# Side-chain swaps in a minibinder for a BTB domain

The target was a BTB domain-containing protein from a bilaterian animal, and the binder was a helical miniprotein of 93 residues. All structures and outcomes described here came from computation, not from measurement.

Target sequence: MADLADDAVLFQASDFPSQGYSLMQDIRRQGKLCDVTLKVGDHKFTAHRIVLAATIPYFHAMFTHDMVECKQDEISIQGIEPSALEAMVNYAYCGQVQMDVTNVQSLLVAASFLQLHPVKEACCSFLEDR

Starting binder: GESVADRLRRLLAKAKKEALRTLLATLIDVLEERPSERLVAIFAPYVDALERMLSEGGDDDEEEDDEDIDAYFEDGVSASEIFARIFFRRPQQ

Co-folded model of the target and the binder:
Amino acid sequence: MADLADDAVLFQASDFPSQGYSLMQDIRRQGKLCDVTLKVGDHKFTAHRIVLAATIPYFHAMFTHDMVECKQDEISIQGIEPSALEAMVNYAYCGQVQMDVTNVQSLLVAASFLQLHPVKEACCSFLEDR
Amino acid sequence: GESVADRLRRLLAKAKKEALRTLLATLIDVLEERPSERLVAIFAPYVDALERMLSEGGDDDEEEDDEDIDAYFEDGVSASEIFARIFFRRPQQ
Repeated sequence: MADLADDAVLFQASDFPSQGYSLMQDIRRQGKLCDVTLKVGDHKFTAHRIVLAATIPYFHAMFTHDMVECKQDEISIQGIEPSALEAMVNYAYCGQVQMDVTNVQSLLVAASFLQLHPVKEACCSFLEDR
Repeated sequence: GESVADRLRRLLAKAKKEALRTLLATLIDVLEERPSERLVAIFAPYVDALERMLSEGGDDDEEEDDEDIDAYFEDGVSASEIFARIFFRRPQQ
């Protein structure tokens, strides 16, 4: 049996996922296509539900389980510093967070709240190395 | 023996302000999900300080005997701010 599929090749673009997230971050920073606002105190951050759900377990649960309360355009979050929430939103798009002795505490609280295990582990390792 | 996480749960049972409850829940989450002798050593003095604040407040002052650890923290203070105030007063290494 001749298998014509054996003549096929797979092309795969380099860095395709990271390039995609970088472009989505640019779009978010322009304020375009955003469909959710996160509010902490007097601070507001706009984002894309699909990116937050894909990268942050707290939002994955909120946005994908067909919950009535998740239909709000604005979501109030309590107990997290605005700067830490902003860092977690940036992490959702770029996979990076800058961590130092002045912010590791706020990042640990935010990562615990959002169930962001990689960031939580990084915070714990940072504390242990000190 | 009572673990640091158990001590944190006792403090959490007394805490009423959301910021303090968030901080205590964070520490419990960390110590139970990622147990580490080093993290215990880092957090134990912090827990000691919180327990002392409750104990010292109740020594000769009847209002401080009510186990309201929240009395040491003003309203509107975030969990991270509480964490930084206590943790900043100690070497973090």

The site lay mainly on the target's last helices, where hydrophobic Leu108, Val109 and Leu127 sat among polar Gln105 and charged Lys120, Glu121 and Glu128. The binder faced it with helices 2, 3 and 5 and nearby loops. Each variant was compared with the parent sequence, meaning the best design up to that point.

## Threonine in place of Leu23

With threonine in place of Leu23, in binder helix 2, the modelled interface improved greatly. Leucine had made no lasting contact, whereas the shorter, branched threonine rested against target Val109. Binder Leu39 and Phe83 also reached target Leu127, and binder Ser80 gained a hydrogen bond to target Glu81, although binder Asp29 lost its bonds to target Ser112 and Lys120. The smaller side chain may have let the whole binder settle differently. This variant became the parent sequence.

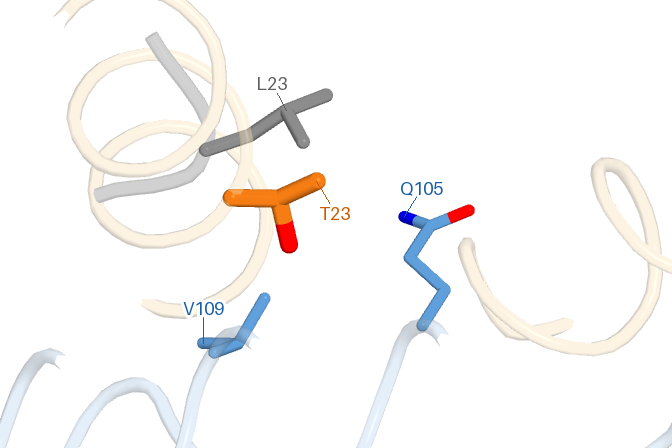
Threonine in place of Leu23 near target Gln105 and Val109, with the old side chain gray, the new one orange and target residues blue. Only one of the repeated predictions is pictured each time, with dashes for its possible hydrogen bonds; the discussion ignores those that don't recur across predictions.

## Phenylalanine in place of Arg90

The calculation disfavored phenylalanine in place of Arg90, in the binder's tail, and the swap was dropped. Arginine had only grazed target Arg130, and the ring found no stable partner. So small a contact change explained little, though this position may suit a polar side chain.

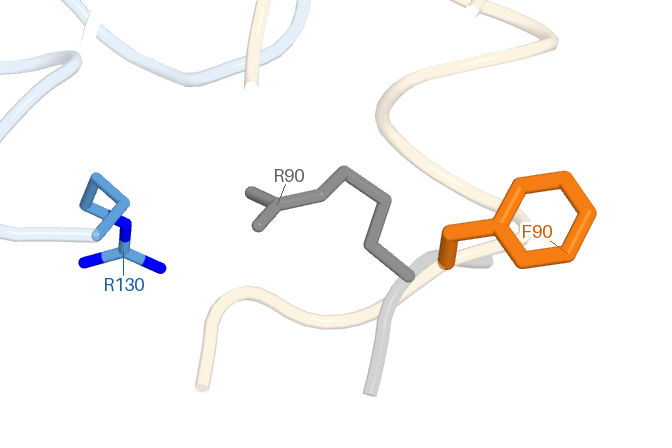
Phenylalanine in place of Arg90, with target Arg130.

## Proline in place of Glu18

Proline in place of Glu18, in binder helix 2, left the modelled interface essentially unchanged. Both residues lay against target Gln78, suggesting that this contact did not need a negative charge. The parent sequence kept glutamate.

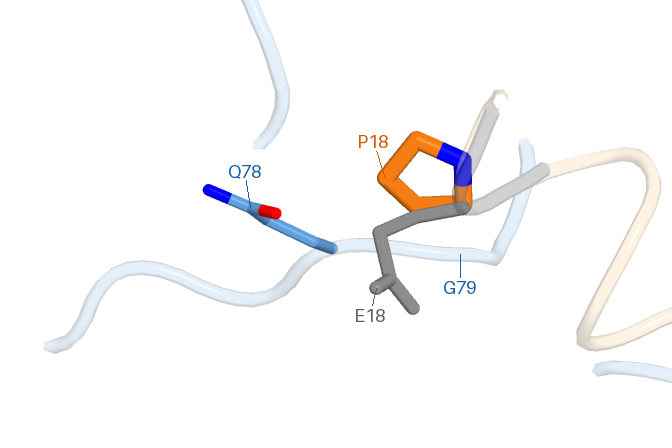
Proline in place of Glu18, with target Gln78 and Gly79.

## Asparagine in place of Ala79

The calculation was indifferent to asparagine in place of Ala79, in binder helix 5. Like alanine, it merely brushed target Glu81 and Gln105, and its amide added no hydrogen bond to them. Alanine stayed.

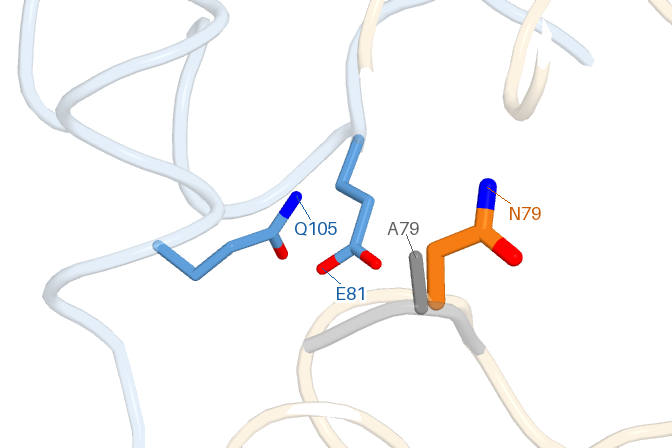
Asparagine in place of Ala79, with target Glu81 and Gln105.

## Histidine in place of Arg34

When histidine stood in place of Arg34, in the loop after binder helix 2, the modelled interface deteriorated sharply. Arginine had lain along target Glu121 and Cys124 and formed salt bridges with Glu121 and Glu128. The variant could not be placed reliably on the target, so its contacts were unknown. Histidine, shorter and mostly uncharged, probably could not bridge the two carboxylates. Arginine was retained.

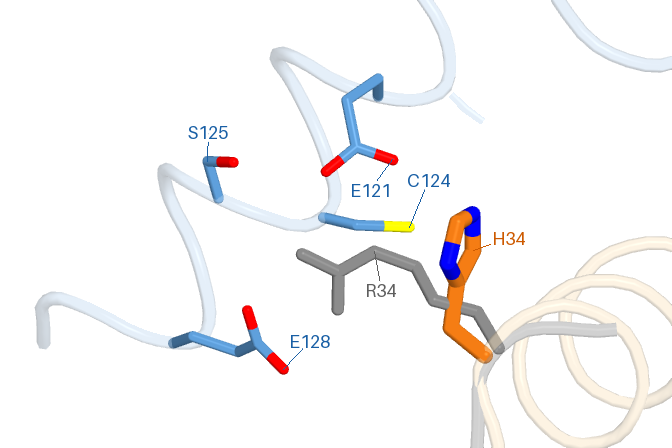
Histidine in place of Arg34, laid onto the earlier design's pose, with target Glu121, Cys124, Ser125 and Glu128.

## Arginine in place of Phe88

Arginine in place of Phe88, in binder helix 5, was favored by the calculation. Phenylalanine had had no regular partner on the target. Arginine lightly touched target Val101 and Thr102, and binder Ala84 came to rest on Val101. A flexible, water-compatible side chain plausibly suited this edge better than an unused aromatic ring. The swap joined Thr23 in the parent sequence.

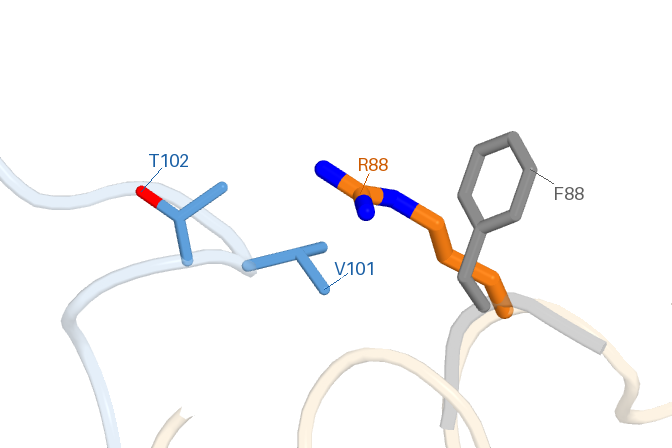
Arginine in place of Phe88, with target Val101 and Thr102.

## Leucine in place of Val30

Leucine in place of Val30, in binder helix 2, made no appreciable difference to the modelled interface. It kept valine's contact with target Leu108 and extended to Cys124, while binder Tyr46 met target Gln105. Either aliphatic residue seemed adequate, and valine remained.

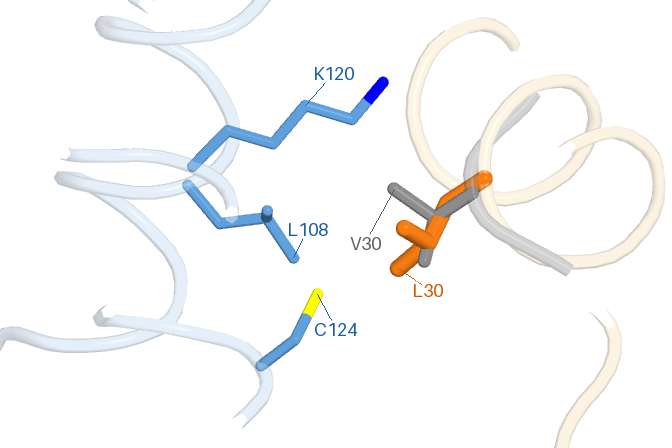
Leucine in place of Val30, with target Leu108, Lys120 and Cys124.

## Threonine in place of Ser80

With threonine in place of Ser80, in binder helix 5, the modelled interface held level. Serine had hydrogen-bonded to target Glu81 and, through its backbone, to Gln105, whereas threonine only skimmed these and their neighbors. Binder Tyr46 gained target Gln105, and binder Ala84 lost target Val101. Serine was kept, though its bonds appeared dispensable.

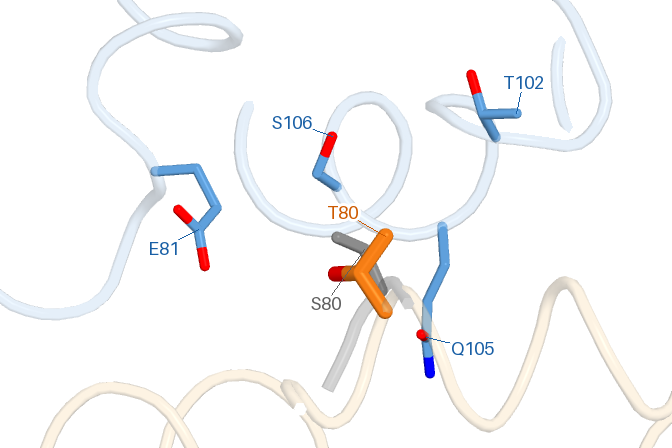
Threonine in place of Ser80, with target Glu81, Thr102, Gln105 and Ser106.

## Tyrosine in place of Glu18 and glutamine in place of Phe87

Together, tyrosine in place of Glu18 and glutamine in place of Phe87 were disfavored. Tyrosine preserved the contact with target Gln78. In binder helix 5, however, the phenylalanine ring had spanned target Val101, Leu127 and Arg130, and glutamine scarcely reached Val101. Losing that nonpolar cover was a likely cause, but the swaps were not tested separately and other contacts shifted too. Neither was kept.

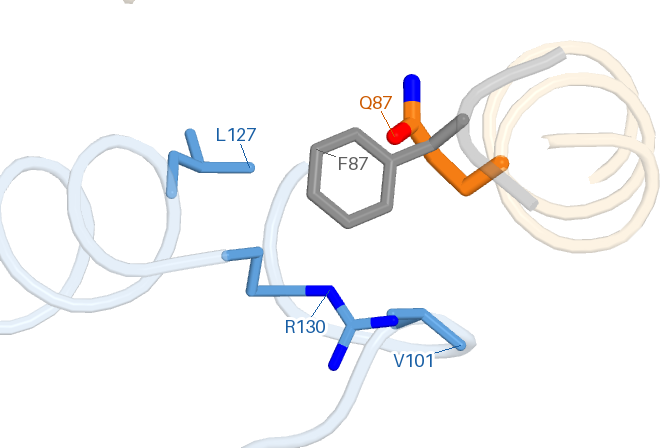
Glutamine in place of Phe87, with target Val101, Leu127 and Arg130.

## Serine in place of Ala19 and phenylalanine in place of Leu27

The modelled interface improved with serine in place of Ala19 and phenylalanine in place of Leu27, both in binder helix 2. Serine gave up alanine's faint contact with target Gly79. Leucine had hardly reached target Leu108, but the larger ring lay against both Leu108 and Gln105. Binder Thr22 gained a hydrogen bond to the backbone of target Gly79, and binder Thr23 left target Val109 to hydrogen-bond with Gln105, while binder Phe43 lost target Leu127. The ring may have filled spare space, though neither swap could be credited alone. Both entered the parent sequence.

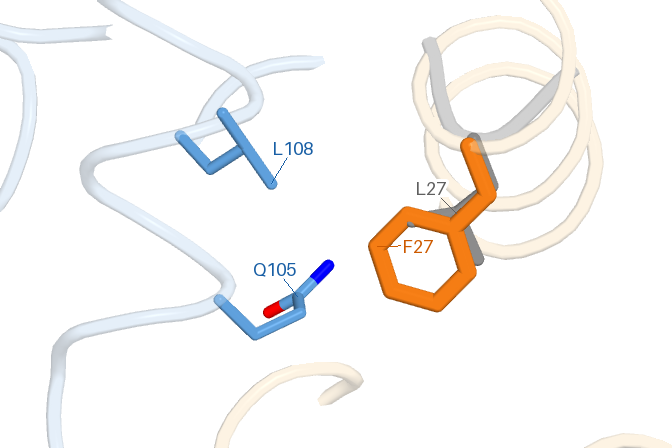
Phenylalanine in place of Leu27, with target Gln105 and Leu108.

## Proline in place of Ala79

Proline in place of Ala79 was neither favored nor disfavored. Alanine's backbone had by now formed a hydrogen bond to target Glu81, which proline, lacking an amide hydrogen, could not donate. Binder Ser78 bonded to that glutamate instead, perhaps compensating. The parent sequence was unchanged.

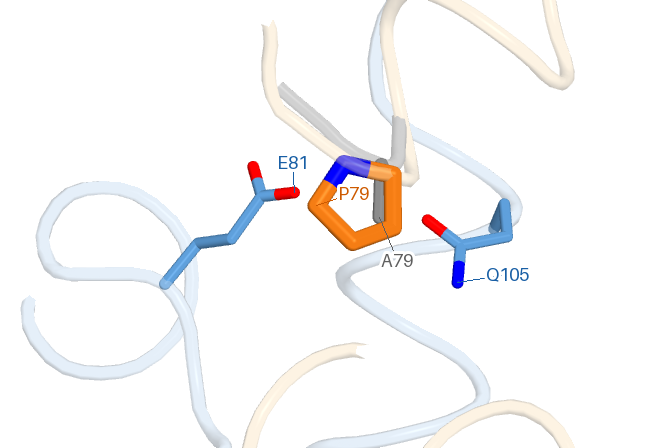
Proline in place of Ala79, with target Glu81 and Gln105.

## Proline in place of Glu18, in the later parent sequence

In this background, proline in place of Glu18 left the modelled interface much as it was. Glutamate had only skirted target Gly79, and proline leaned on Gln78, while binder Thr23 lost its close fit against target Gln105. The position seemed tolerant, and glutamate stayed.

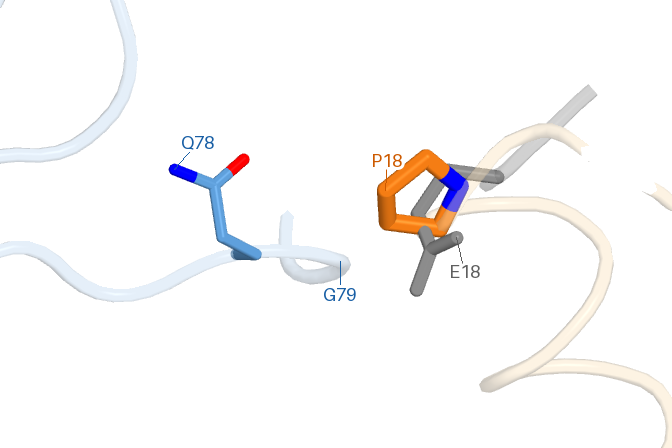
Proline in place of Glu18 in the later parent sequence, with target Gln78 and Gly79.

## Serine in place of Ile86 and leucine in place of Pro91

Combining serine in place of Ile86 with leucine in place of Pro91 made the modelled interface deteriorate. Position 86, in binder helix 5, had no lasting target contact either way. In the tail, leucine reached target Arg130, which proline had not. However, binder Ser80 lost its hydrogen bonds to target Glu81, and binder Ala84 left target Val101. Either swap might have unsettled helix 5, and both were discarded.

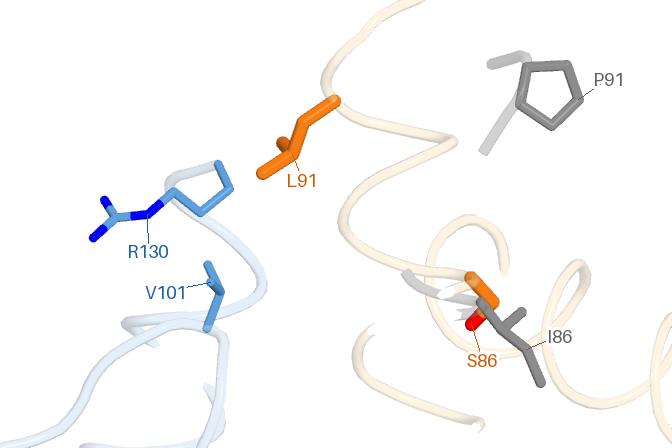
Leucine in place of Pro91 and serine in place of Ile86, with the old binder laid onto the new pose and target Val101 and Arg130 drawn.

## Tyrosine in place of Phe87

For tyrosine in place of Phe87, the calculation showed no clear preference. The ring still covered target Val101, Leu127 and Arg130, and tyrosine added a hydrogen bond to the Leu127 backbone, while binder Leu39 lost contact with that residue. The shared aromatic ring was presumably what mattered. Phenylalanine was retained.

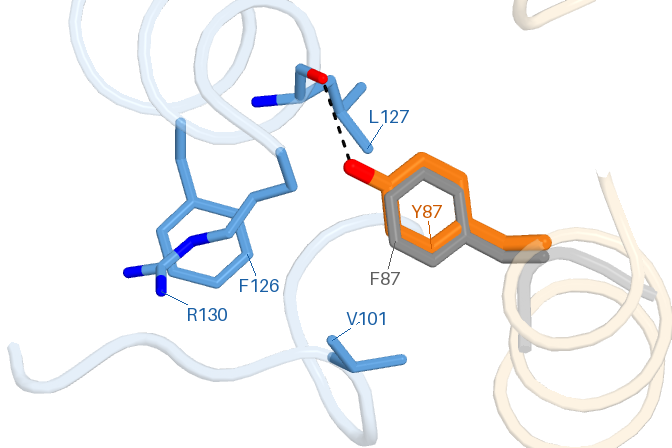
Tyrosine in place of Phe87, with target Val101, Phe126, Leu127 and Arg130.

## Proline in place of Arg90

Proline in place of Arg90 was disfavored and set aside. In this parent sequence, arginine hydrogen-bonded to the backbone of target Arg130, whereas proline made no persistent contact. Binder Ala84 also lost target Val101, although binder Thr22 and Thr23 gained target Val109. Since phenylalanine had fared poorly here too, a long polar side chain may be preferred.

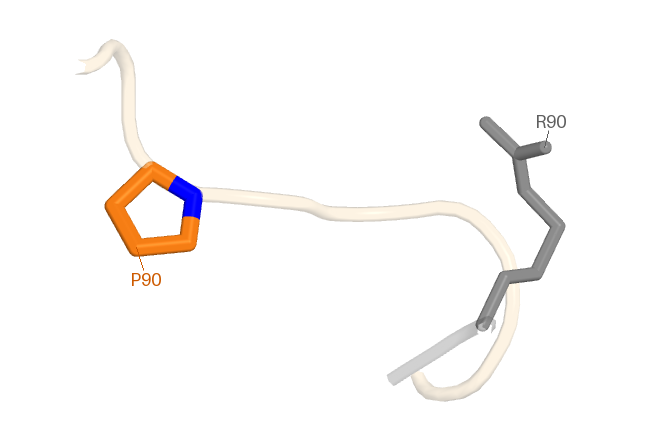
Proline in place of Arg90, with the old binder laid onto the new pose and no target residue near enough to draw.

## Histidine in place of Ser36

The modelled interface deteriorated with histidine in place of Ser36, in the loop before binder helix 3. Serine had hydrogen-bonded to target Glu128, which histidine only grazed. Binder Arg34 also stopped lying against target Glu121, and binder Leu39 lost target Leu127, suggesting that the bulkier ring disturbed its neighbors. Serine stayed.

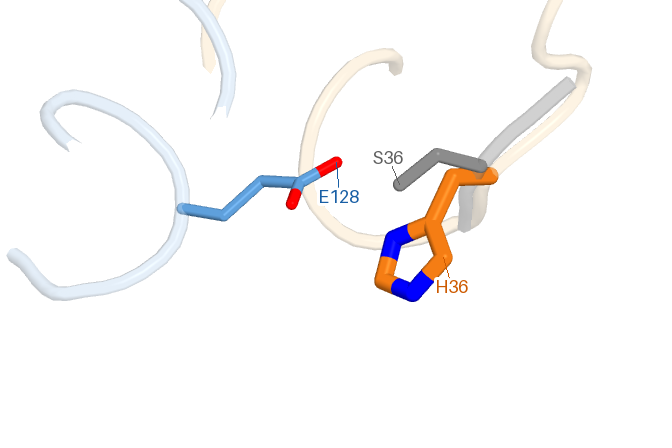
Histidine in place of Ser36, with target Glu128.

## The final design and what the target favors

The best design carried threonine in place of Leu23, arginine in place of Phe88, serine in place of Ala19 and phenylalanine in place of Leu27. The calculation favored it strongly over the start and predicted its interface with confidence.

Final binder: GESVADRLRRLLAKAKKESLRTTLATFIDVLEERPSERLVAIFAPYVDALERMLSEGGDDDEEEDDEDIDAYFEDGVSASEIFARIFRRRPQQ

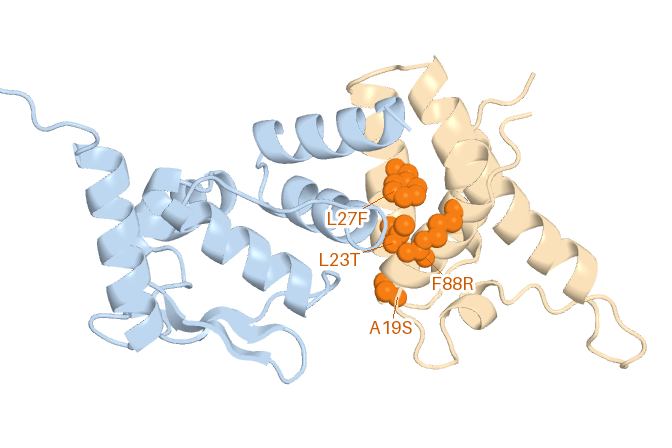
The final complex, with the target pale blue, the binder pale orange and side chains that differ from the start as orange spheres.

The predictions favored a nonpolar center. Binder Thr26, Phe27 and an aliphatic residue at position 30 covered target Leu108, while binder Leu39, Ile42, Phe83 and an aromatic ring at position 87 surrounded target Leu127. At binder position 23, small, polar threonine did far better than leucine, and it ended up hydrogen-bonded to target Gln105.

Around that center, the predictions favored polar side chains with suitable reach: binder Arg34 between target Glu121 and Glu128, compact Ser36 beside target Glu128, Arg88 near target Val101, and Arg90 by the backbone of target Arg130. Binder positions 18, 79 and 80 tolerated their single swaps without gain.

The calculation argued against histidine at binder position 34 or 36, phenylalanine at 88, and phenylalanine or proline at 90. Less certainly, because the evidence came from paired swaps, it also discouraged removing the ring at 87 or changing Ile86 and Pro91 together.